# Reading an Antibody Interface on High Cysteine Membrane Protein Group 2

Target, High cysteine membrane protein group 2 from Entamoeba: MNFIFGTLLFIVAFASCDNCKSCEDKKCTNCKSGFMMLGDSCVDGNTVLDHCEEFNTDKFGCKKCARGYSPTLHGLCLKCEHLFGPDCLDCDQTRSDKCTQCRNGAIVTREGACIYCRKYFRQCAECDGMTMRCTKCSNGRKPDNGFC

Starting design, an antibody Fv with VH and VL chains: VH: QVQLVQSGAEVKKPGSSVKVSCKASGGTSTINAVGWVRQAPGQGLEWVGSVNPISGTANYARKFQGRVTITADKSSNIAYMELTSLRFEDTAVYYCARYPNRGLKPEFIGLVTPMDVWGQGTTVTVSS VL: QSALTQPPSASGSPGQSVTISCTGTYNDVRKLDYVSWYQQHAGKVPKLMIFEVNIRPSGVPDRFSGSKSGNTASLTVSGLQAEDEADYYCSSSDITSPHIVFGGGTKLTVL

Folding the sequences together gives this model.
Amino acid sequence: MNFIFGTLLFIVAFASCDNCKSCEDKKCTNCKSGFMMLGDSCVDGNTVLDHCEEFNTDKFGCKKCARGYSPTLHGLCLKCEHLFGPDCLDCDQTRSDKCTQCRNGAIVTREGACIYCRKYFRQCAECDGMTMRCTKCSNGRKPDNGFC
Amino acid sequence: QVQLVQSGAEVKKPGSSVKVSCKASGGTSTINAVGWVRQAPGQGLEWVGSVNPISGTANYARKFQGRVTITADKSSNIAYMELTSLRFEDTAVYYCARYPNRGLKPEFIGLVTPMDVWGQGTTVTVSS
Amino acid sequence: QSALTQPPSASGSPGQSVTISCTGTYNDVRKLDYVSWYQQHAGKVPKLMIFEVNIRPSGVPDRFSGSKSGNTASLTVSGLQAEDEADYYCSSSDITSPHIVFGGGTKLTVL
Repeated sequence: MNFIFGTLLFIVAFASCDNCKSCEDKKCTNCKSGFMMLGDSCVDGNTVLDHCEEFNTDKFGCKKCARGYSPTLHGLCLKCEHLFGPDCLDCDQTRSDKCTQCRNGAIVTREGACIYCRKYFRQCAECDGMTMRCTKCSNGRKPDNGFC
Repeated sequence: QVQLVQSGAEVKKPGSSVKVSCKASGGTSTINAVGWVRQAPGQGLEWVGSVNPISGTANYARKFQGRVTITADKSSNIAYMELTSLRFEDTAVYYCARYPNRGLKPEFIGLVTPMDVWGQGTTVTVSS
Repeated sequence: QSALTQPPSASGSPGQSVTISCTGTYNDVRKLDYVSWYQQHAGKVPKLMIFEVNIRPSGVPDRFSGSKSGNTASLTVSGLQAEDEADYYCSSSDITSPHIVFGGGTKLTVL
């Protein structure tokens, strides 16, 4: 018994249907909106998680994270730049989609990576991340079949 | 670049106590929840316990319950582990490690987050 | 709660892949949600390589990857290099229990 203040709610020993939408034998399986599962009970998700806008009501974790964050497999909101690379400013709320917005000067590829055209293509000022082709050369010339 | 610096090696007699310190420095330097892990010679890693100085919660592995006290002083960025009634089998290297802030409110850091920064270790030898 | 089971050793040749397993002994699949992997070279402190099953911290090479299936978590080291020779430990925790459990460790040898 390492704490007396408000967090003494030992879920197993003090299990309840408070804030629960579906409860059976004092074990909750689905929480009311704004609450999330912790063990067999429902808790206010804002007291436990950071950067979460919408909580899972049937399991622990975040369903939708704040902009610039994405839920991990188990529902923790991690910063997009930590998940998808230092140039990623925003990313999808699903693990199947990756980066959706890159820093100024970088573009998003089909695979959800951030690249700089001038580093990825020889002498390229602008490029298309969906086709992986240069669209404007640094010297102002038109690309030849997507290359400078 | 957070670093954890631990107190120096200790030689103790059976039945006595040891208190190991762990100070966070560099980087943002705020001490978060801290875990303690030991490693006996030639053995694997064994979790001893943890403390979260914000919630005031300390947790101990059952093996150590009643013999270990883990504390932290947020203002000084120092955590401590005290182990009493020492036995020969308590001879080990004792590591402190930091739990990072990864998507949990400060009061809940240490529940499921990894230990990302480790101290250099403190050798405790229990001998007659 | 039981210890996590790892093979005591694993080996591979440079450039190959090796997979190290970590199995919960009670078939408690949910307790493997928050699996971490640590690398420890001889005489050195442990280093976090993977957390939350499959996330690599900054600075860890992308040849290290993690996965989970059922009650078994796995660390895969591809493109094996001599420097990968070390002990590897899995750990697990559960959001409802503040206790951390380590596996017994696997000594990886690069042949």

Structures and binding changes alike are computed, judged by a structure prediction model's confidence in the interface, and nothing here is measured in a lab. Residues are numbered sequentially along each chain shown, not by an antibody scheme.

## Trial 1: VH G103Y + K105E

What happens when two CDR-H3 residues change together, with G103 gaining an aromatic ring and K105 swapping its positive charge for a negative one?

Prediction: binding is strongly reduced, and the working design stays as it is. In that design, the backbone of G103 hydrogen-bonds with the backbone of target D50. K105 does more: it lies against target T47, V48, L49 and D50, shares a backbone-to-backbone hydrogen bond with V48, and forms a salt bridge with D50. The model cannot place the variant reliably, so its new contacts are unreadable. A likely factor is charge, since E105 would repel D50 where K105 attracts it, but the trial does not separate the two edits.

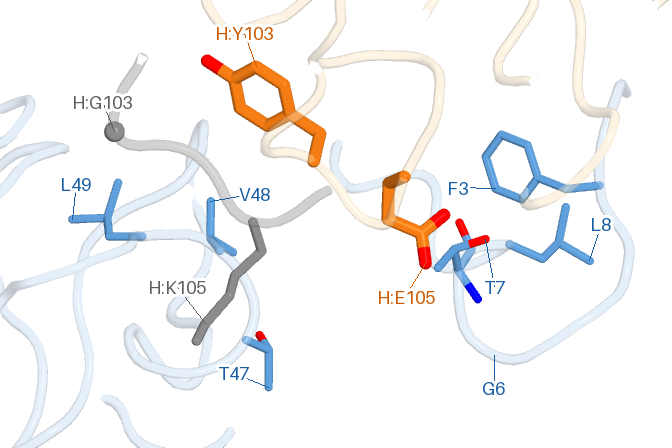
Close-up of VH G103Y + K105E laid onto the earlier design's pose, with old side chains gray, new ones orange and target residues, including T47, V48 and L49, blue. Here and below, any dashes link polar atoms that lie close in one sampled model; a bond that most other predictions lack is treated as absent in the text.

## Trial 2: VH A58T + K105Y, VL E52Y

Can tyrosine stand in for a charged residue at both K105 in CDR-H3 and E52 in CDR-L2, while A58 in CDR-H2 becomes threonine?

Prediction: no; binding is strongly reduced and the edits are dropped. A58 has no steady contact with the target to lose. K105 has its salt bridge to target D50 and its contacts along T47 to D50, while E52 touches target T72 and hydrogen-bonds to it. Where the new side chains settle is unclear. Tyrosine carries no charge, so the salt bridge to D50 cannot survive, which probably contributes; how much each edit costs remains open.

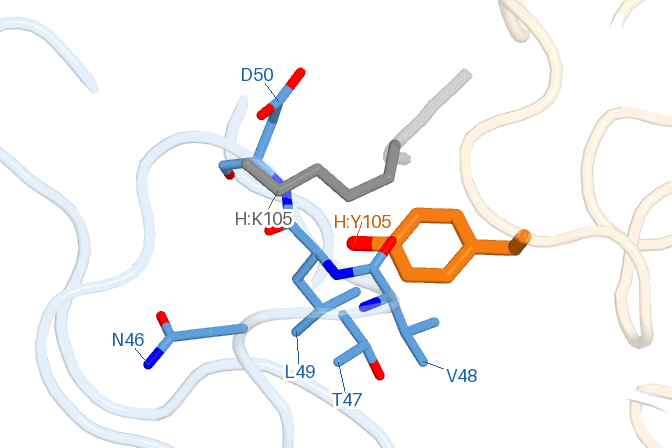
Close-up of VH K105Y laid onto the earlier design's pose, with target N46, T47, V48, L49 and D50.

## Trial 3: VH T57M + G103L + F108L

How does the interface respond to three nonpolar replacements, T57M in CDR-H2 and G103L and F108L in CDR-H3?

Prediction: binding is strongly reduced, so the working design is unchanged. Before the edits, T57 rests on target F3, G103 makes its backbone hydrogen bond with D50, and the F108 ring covers target T47 and V48. None of the replacements gets a trustworthy position. Leucine is nonpolar like phenylalanine but lacks the flat aromatic ring, so F108L may cover T47 and V48 less well. The other two edits could matter as much.

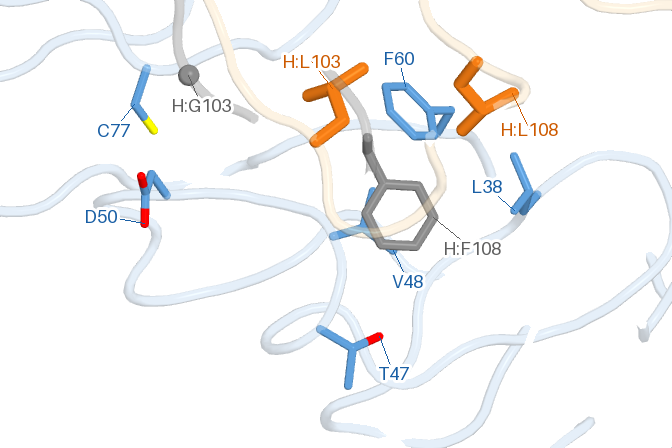
Close-up of VH G103L + F108L laid onto the earlier design's pose, with target T47, V48, D50 and F60 among the residues drawn.

## Trial 4: VH G103Y + L104W + F108S

Would larger aromatics at G103 and L104 make up for shrinking F108 to serine, all within CDR-H3?

Prediction: they do not; binding is strongly reduced and nothing is carried forward. L104 normally sits against target L76, between G103 with its bond to D50 and F108 with its cover over T47 and V48. The model offers no dependable arrangement for the edited loop. Serine is small and polar, a poor replacement for a ring resting on V48, which is one plausible cause among three simultaneous edits.

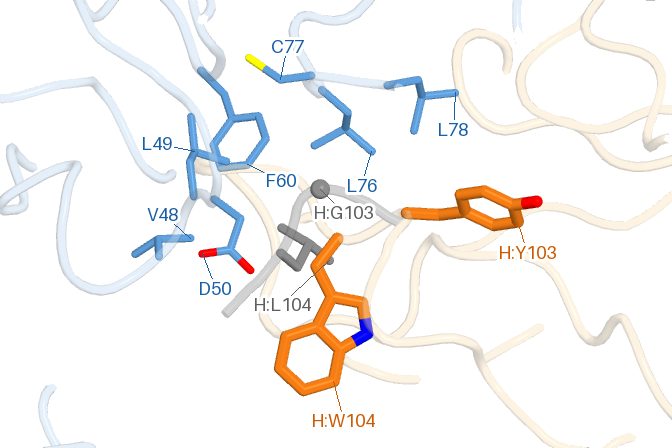
Close-up of VH G103Y + L104W laid onto the earlier design's pose, with target D50, L76, C77 and L78 among the residues drawn.

## Trial 5: VH G103W + L104R

What if neighboring CDR-H3 residues become the largest aromatic, at G103, and a positively charged chain, at L104?

Prediction: binding is strongly reduced, and both edits are set aside. The working design relies here on G103's backbone hydrogen bond with target D50 and on L104 against target L76. The variant's contacts cannot be read with confidence. Arginine's charge suits nonpolar L76 badly, which may explain part of the loss, though tryptophan at 103 is an equally open suspect.

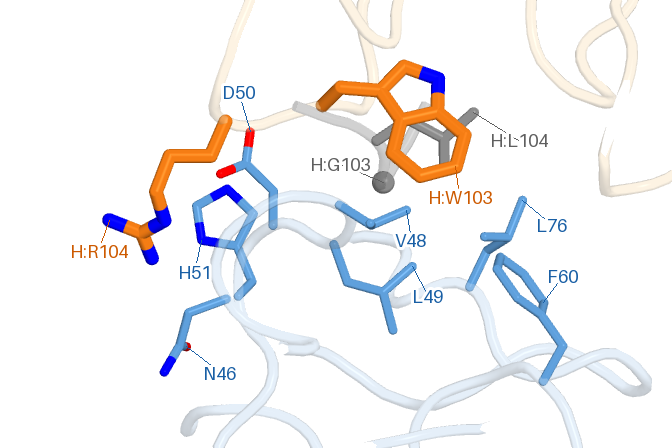
Close-up of VH G103W + L104R laid onto the earlier design's pose, with target V48, L49, D50 and L76 among the residues drawn.

## Trial 6: VH A58T + G103H, VL T96W

Does the interface accept bulk at three scattered sites: A58 in CDR-H2, G103 in CDR-H3 and T96 in CDR-L3?

Prediction: binding is strongly reduced and the working design stands. A58 makes no steady target contact, and T96 only grazes target G39. G103 is the one with a defined role, its backbone bond to D50. The new side chains have no reliable placement. Histidine adds a sizeable ring where glycine had no side chain, so crowding near D50 is a reasonable guess, but T96W also adds considerable bulk.

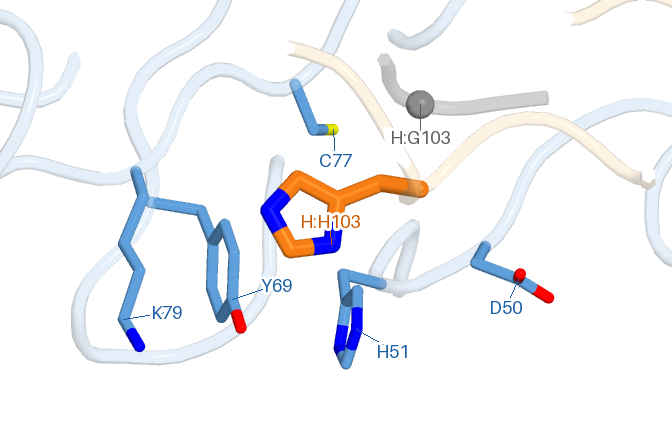
Close-up of VH G103H, with target D50, H51, Y69, C77 and K79.

## Trial 7: VH K105F, VL E52Q

Which matters more at these sites, size or charge, when K105 in CDR-H3 becomes phenylalanine and E52 in CDR-L2 becomes glutamine?

Prediction: binding is strongly reduced, and neither edit is kept. K105 loses the positive charge that pairs with target D50. E52 loses its negative charge, although glutamine could still hydrogen-bond to target T72. No firm pose emerges for the pair. The result fits a need for positive charge opposite D50, without proving it, because E52Q changes at the same time.

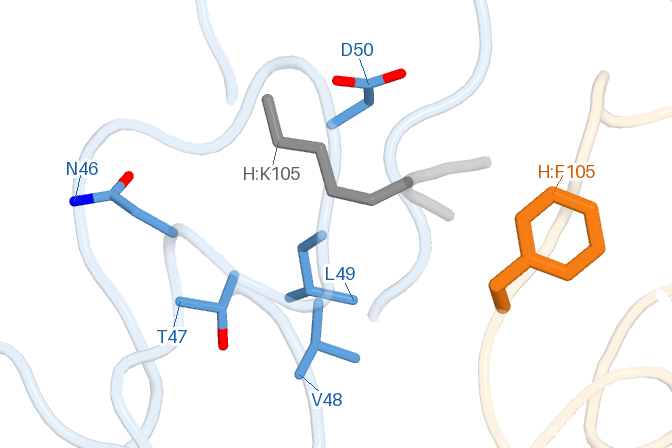
Close-up of VH K105F laid onto the earlier design's pose, with target N46, T47, V48, L49 and D50.

## Trial 8: VL D33N + I95L

Are two conservative light-chain swaps, D33N in CDR-L1 and I95L in CDR-L3, tolerated?

Prediction: surprisingly, binding is strongly reduced, leaving the working design in place. D33 lies against target H74 and hydrogen-bonds to it through both its side chain and its backbone, while I95 rests on target F60. The model is unsure where either replacement goes. Both swaps are close in size, and leucine is as nonpolar as isoleucine, so the known contacts do not explain so large a drop.

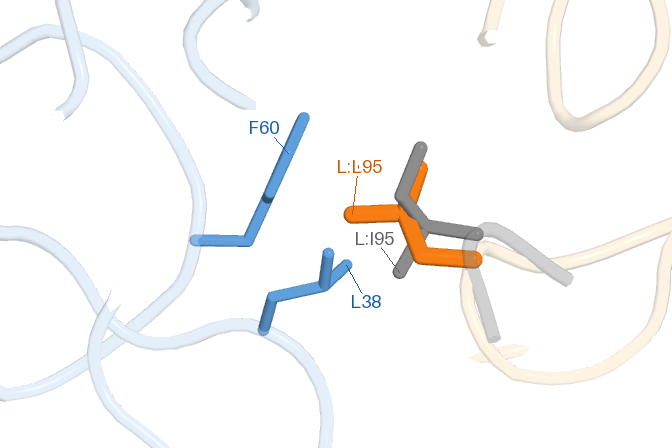
Close-up of VL I95L laid onto the earlier design's pose, with target L38 and F60.

## Trial 9: VL Y34F + I100V

What does removing a hydroxyl do at Y34 in CDR-L1, alongside the small trim I100V in CDR-L3?

Prediction: binding is improved, and both edits enter the working design. Y34 touches target H74 and hydrogen-bonds to its backbone. F34 gives up that bond but reaches target F60 and L76 as well as H74. Elsewhere, VL E52 gains a hydrogen bond to H74. Position 100 has no steady target contact before or after. The less polar ring probably suits F60 and L76, though I100V is not ruled out as a contributor.

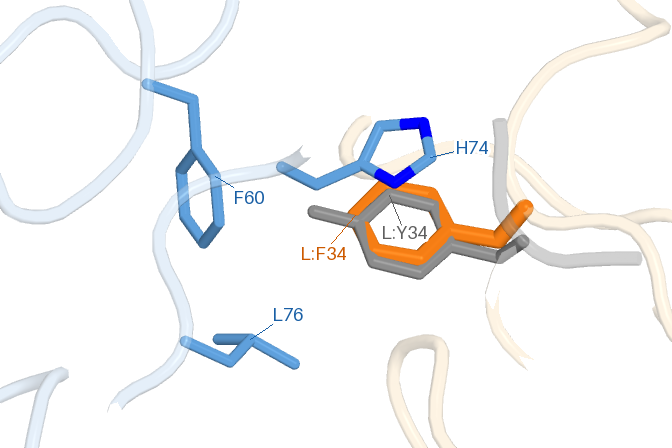
Close-up of VL Y34F, with target F60, H74 and L76.

## Trial 10: VH T57A + G103R

Could a positive charge at G103 in CDR-H3 exploit the acidic D50 nearby, while T57 in CDR-H2 is cut back to alanine?

Prediction: binding is strongly reduced, so the edits are not adopted. T57 now makes only slight contact with target G6, and G103 still holds its backbone bond to D50. The variant has no settled pose. Arginine's charge should attract D50, so the drop hints that its size at this position outweighs any such benefit.

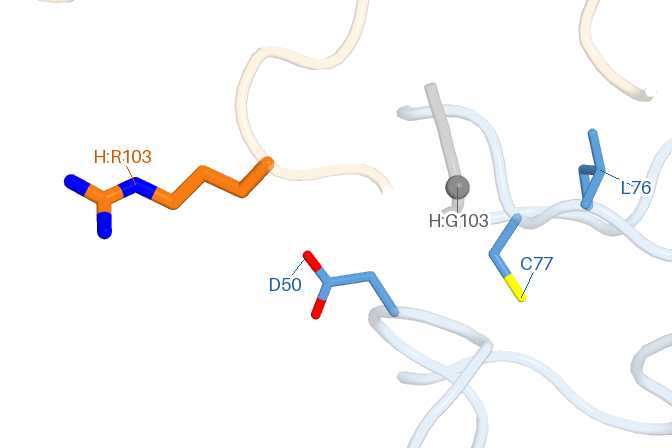
Close-up of VH G103R laid onto the earlier design's pose, with target D50, L76 and C77.

## Trial 11: VH P100A, VL D33N + F34Y

What follows if F34 returns to tyrosine, with D33N beside it in CDR-L1 and P100A in CDR-H3?

Prediction: binding is reduced, and the working design keeps F34. Here the contacts are readable. Y34 regains a hydrogen bond to the backbone of target H74 and still touches H74 and L76, but loses F60. N33 keeps both of D33's hydrogen bonds to H74, E52 adds one to H74's backbone, and P100 has no steady target contact in either form. Losing the nonpolar contact with F60 may outweigh the added hydrogen bonds.

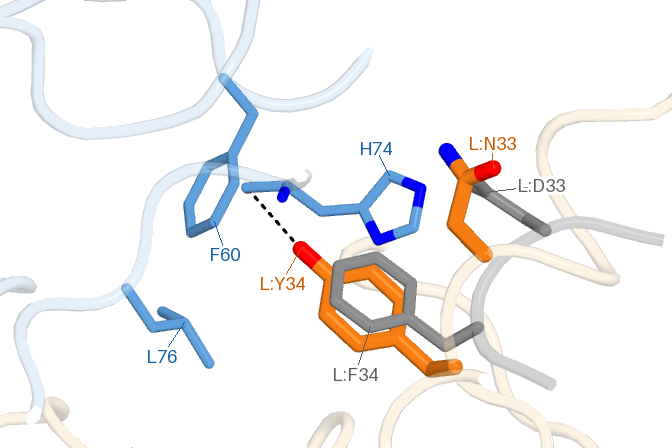
Close-up of VL D33N + F34Y, with target F60, H74 and L76.

## Trial 12: VH G103K + F108N, VL I55A

How do a lysine at G103 and an asparagine at F108, both in CDR-H3, fare with I55 in CDR-L2 trimmed to alanine?

Prediction: binding is strongly reduced, and all three edits are discarded. They disturb G103's backbone bond to target D50, F108's cover over T47 and V48, and I55's contact with T72. Their replacements cannot be located with confidence. Polar asparagine is a weak match for V48, a plausible part of a loss that the trial cannot divide.

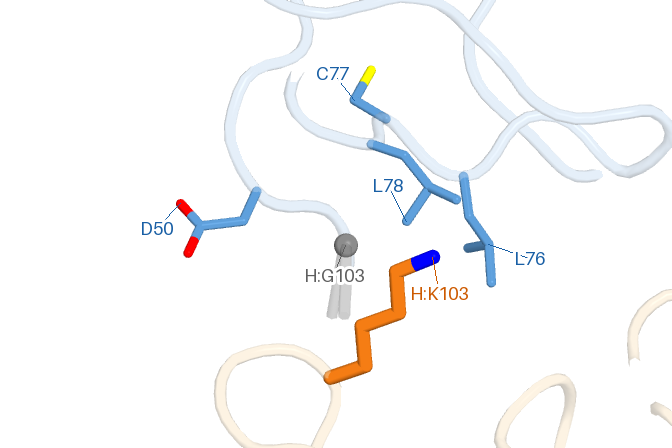
Close-up of VH G103K laid onto the earlier design's pose, with target D50, L76, C77 and L78.

## Trial 13: VH N32Y + R102L, VL L32I

Does trading charge for a nonpolar side chain at R102 in CDR-H3 help, when N32Y in CDR-H1 and L32I in CDR-L1 come with it?

Prediction: binding is improved, and all three edits join the working design. Residue 102 touches target L78 both as arginine and as leucine, while neither position 32 has a steady target contact. VL E52 now lies against target H74 and hydrogen-bonds to its backbone; VH F108 loses its contact with T47. Nonpolar leucine is the better chemical match for L78, a likely but unisolated reason for the gain.

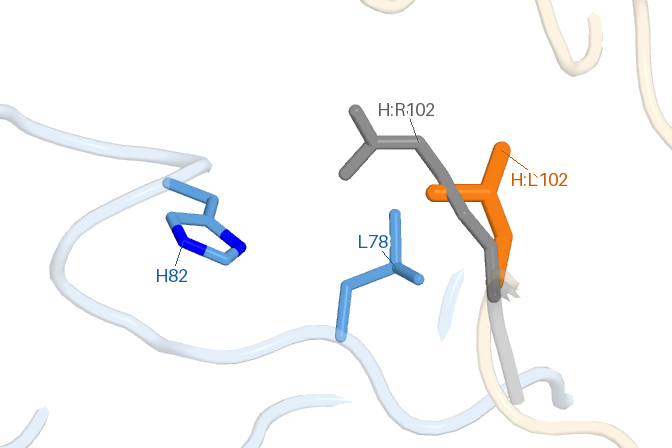
Close-up of VH R102L, with target L78 and H82.

## Trial 14: VH L111P, VL I55P

Can proline replace L111 in CDR-H3 and I55 in CDR-L2?

Prediction: binding is reduced, and the working design is retained. I55 rests on target T72 and L83, whereas P55 has no steady contact with the target. L111 has none before or after. The lost nonpolar contact at 55 probably matters, though L111P could also act indirectly.

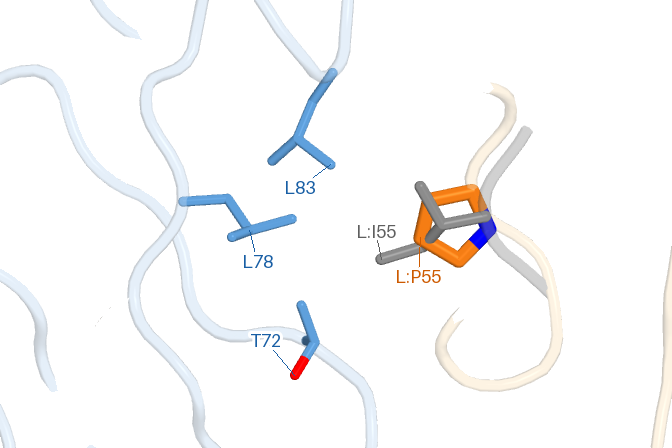
Close-up of VL I55P, with target T72, L78 and L83.

## The final design

The overall best is the design from trial 13, carrying VH N32Y + R102L and VL L32I + Y34F + I100V. Its predicted binding is strongly improved over the start, with moderate confidence in the interface.

Final design, VH and VL: VH: QVQLVQSGAEVKKPGSSVKVSCKASGGTSTIYAVGWVRQAPGQGLEWVGSVNPISGTANYARKFQGRVTITADKSSNIAYMELTSLRFEDTAVYYCARYPNLGLKPEFIGLVTPMDVWGQGTTVTVSS VL: QSALTQPPSASGSPGQSVTISCTGTYNDVRKIDFVSWYQQHAGKVPKLMIFEVNIRPSGVPDRFSGSKSGNTASLTVSGLQAEDEADYYCSSSDITSPHVVFGGGTKLTVL

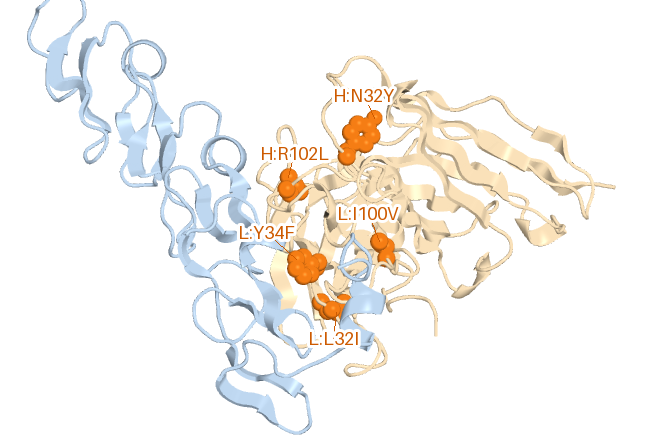
The whole final complex, with the target pale blue, the binder pale orange and the side chains that differ from the start shown as orange spheres.

## What this target wants from a binder

The predictions favor a CDR-H3 that keeps G103 small. Tyrosine, leucine, tryptophan, histidine, arginine and lysine all accompany strong losses there, whatever their charge, though always with other edits. Beside it, K105 appears to need its positive charge for target D50: glutamate, tyrosine and phenylalanine all fare badly, again in company. Nonpolar residues look right at L102 and L104, facing target L78 and L76, and an aromatic at F108, over V48. The evidence at 104 and 108 is weaker, because G103 changes in every one of those trials.

In VL, F34 is the best-supported choice: binding is predicted to improve when it arrives and to fall when it leaves, though never as a lone edit. It meets target F60, H74 and L76. Nonpolar I55, against T72 and L83, and I95, against L38 and F60, are also worth keeping. E52 hydrogen-bonds to T72 and H74, and D33 to H74; replacing either coincides with losses, but no trial isolates them, and N33 can keep D33's bonds.

What the predictions advise against, then, is bulk at 103, loss of positive charge at 105, and polar or shrunken side chains where the binder meets the target's nonpolar patches.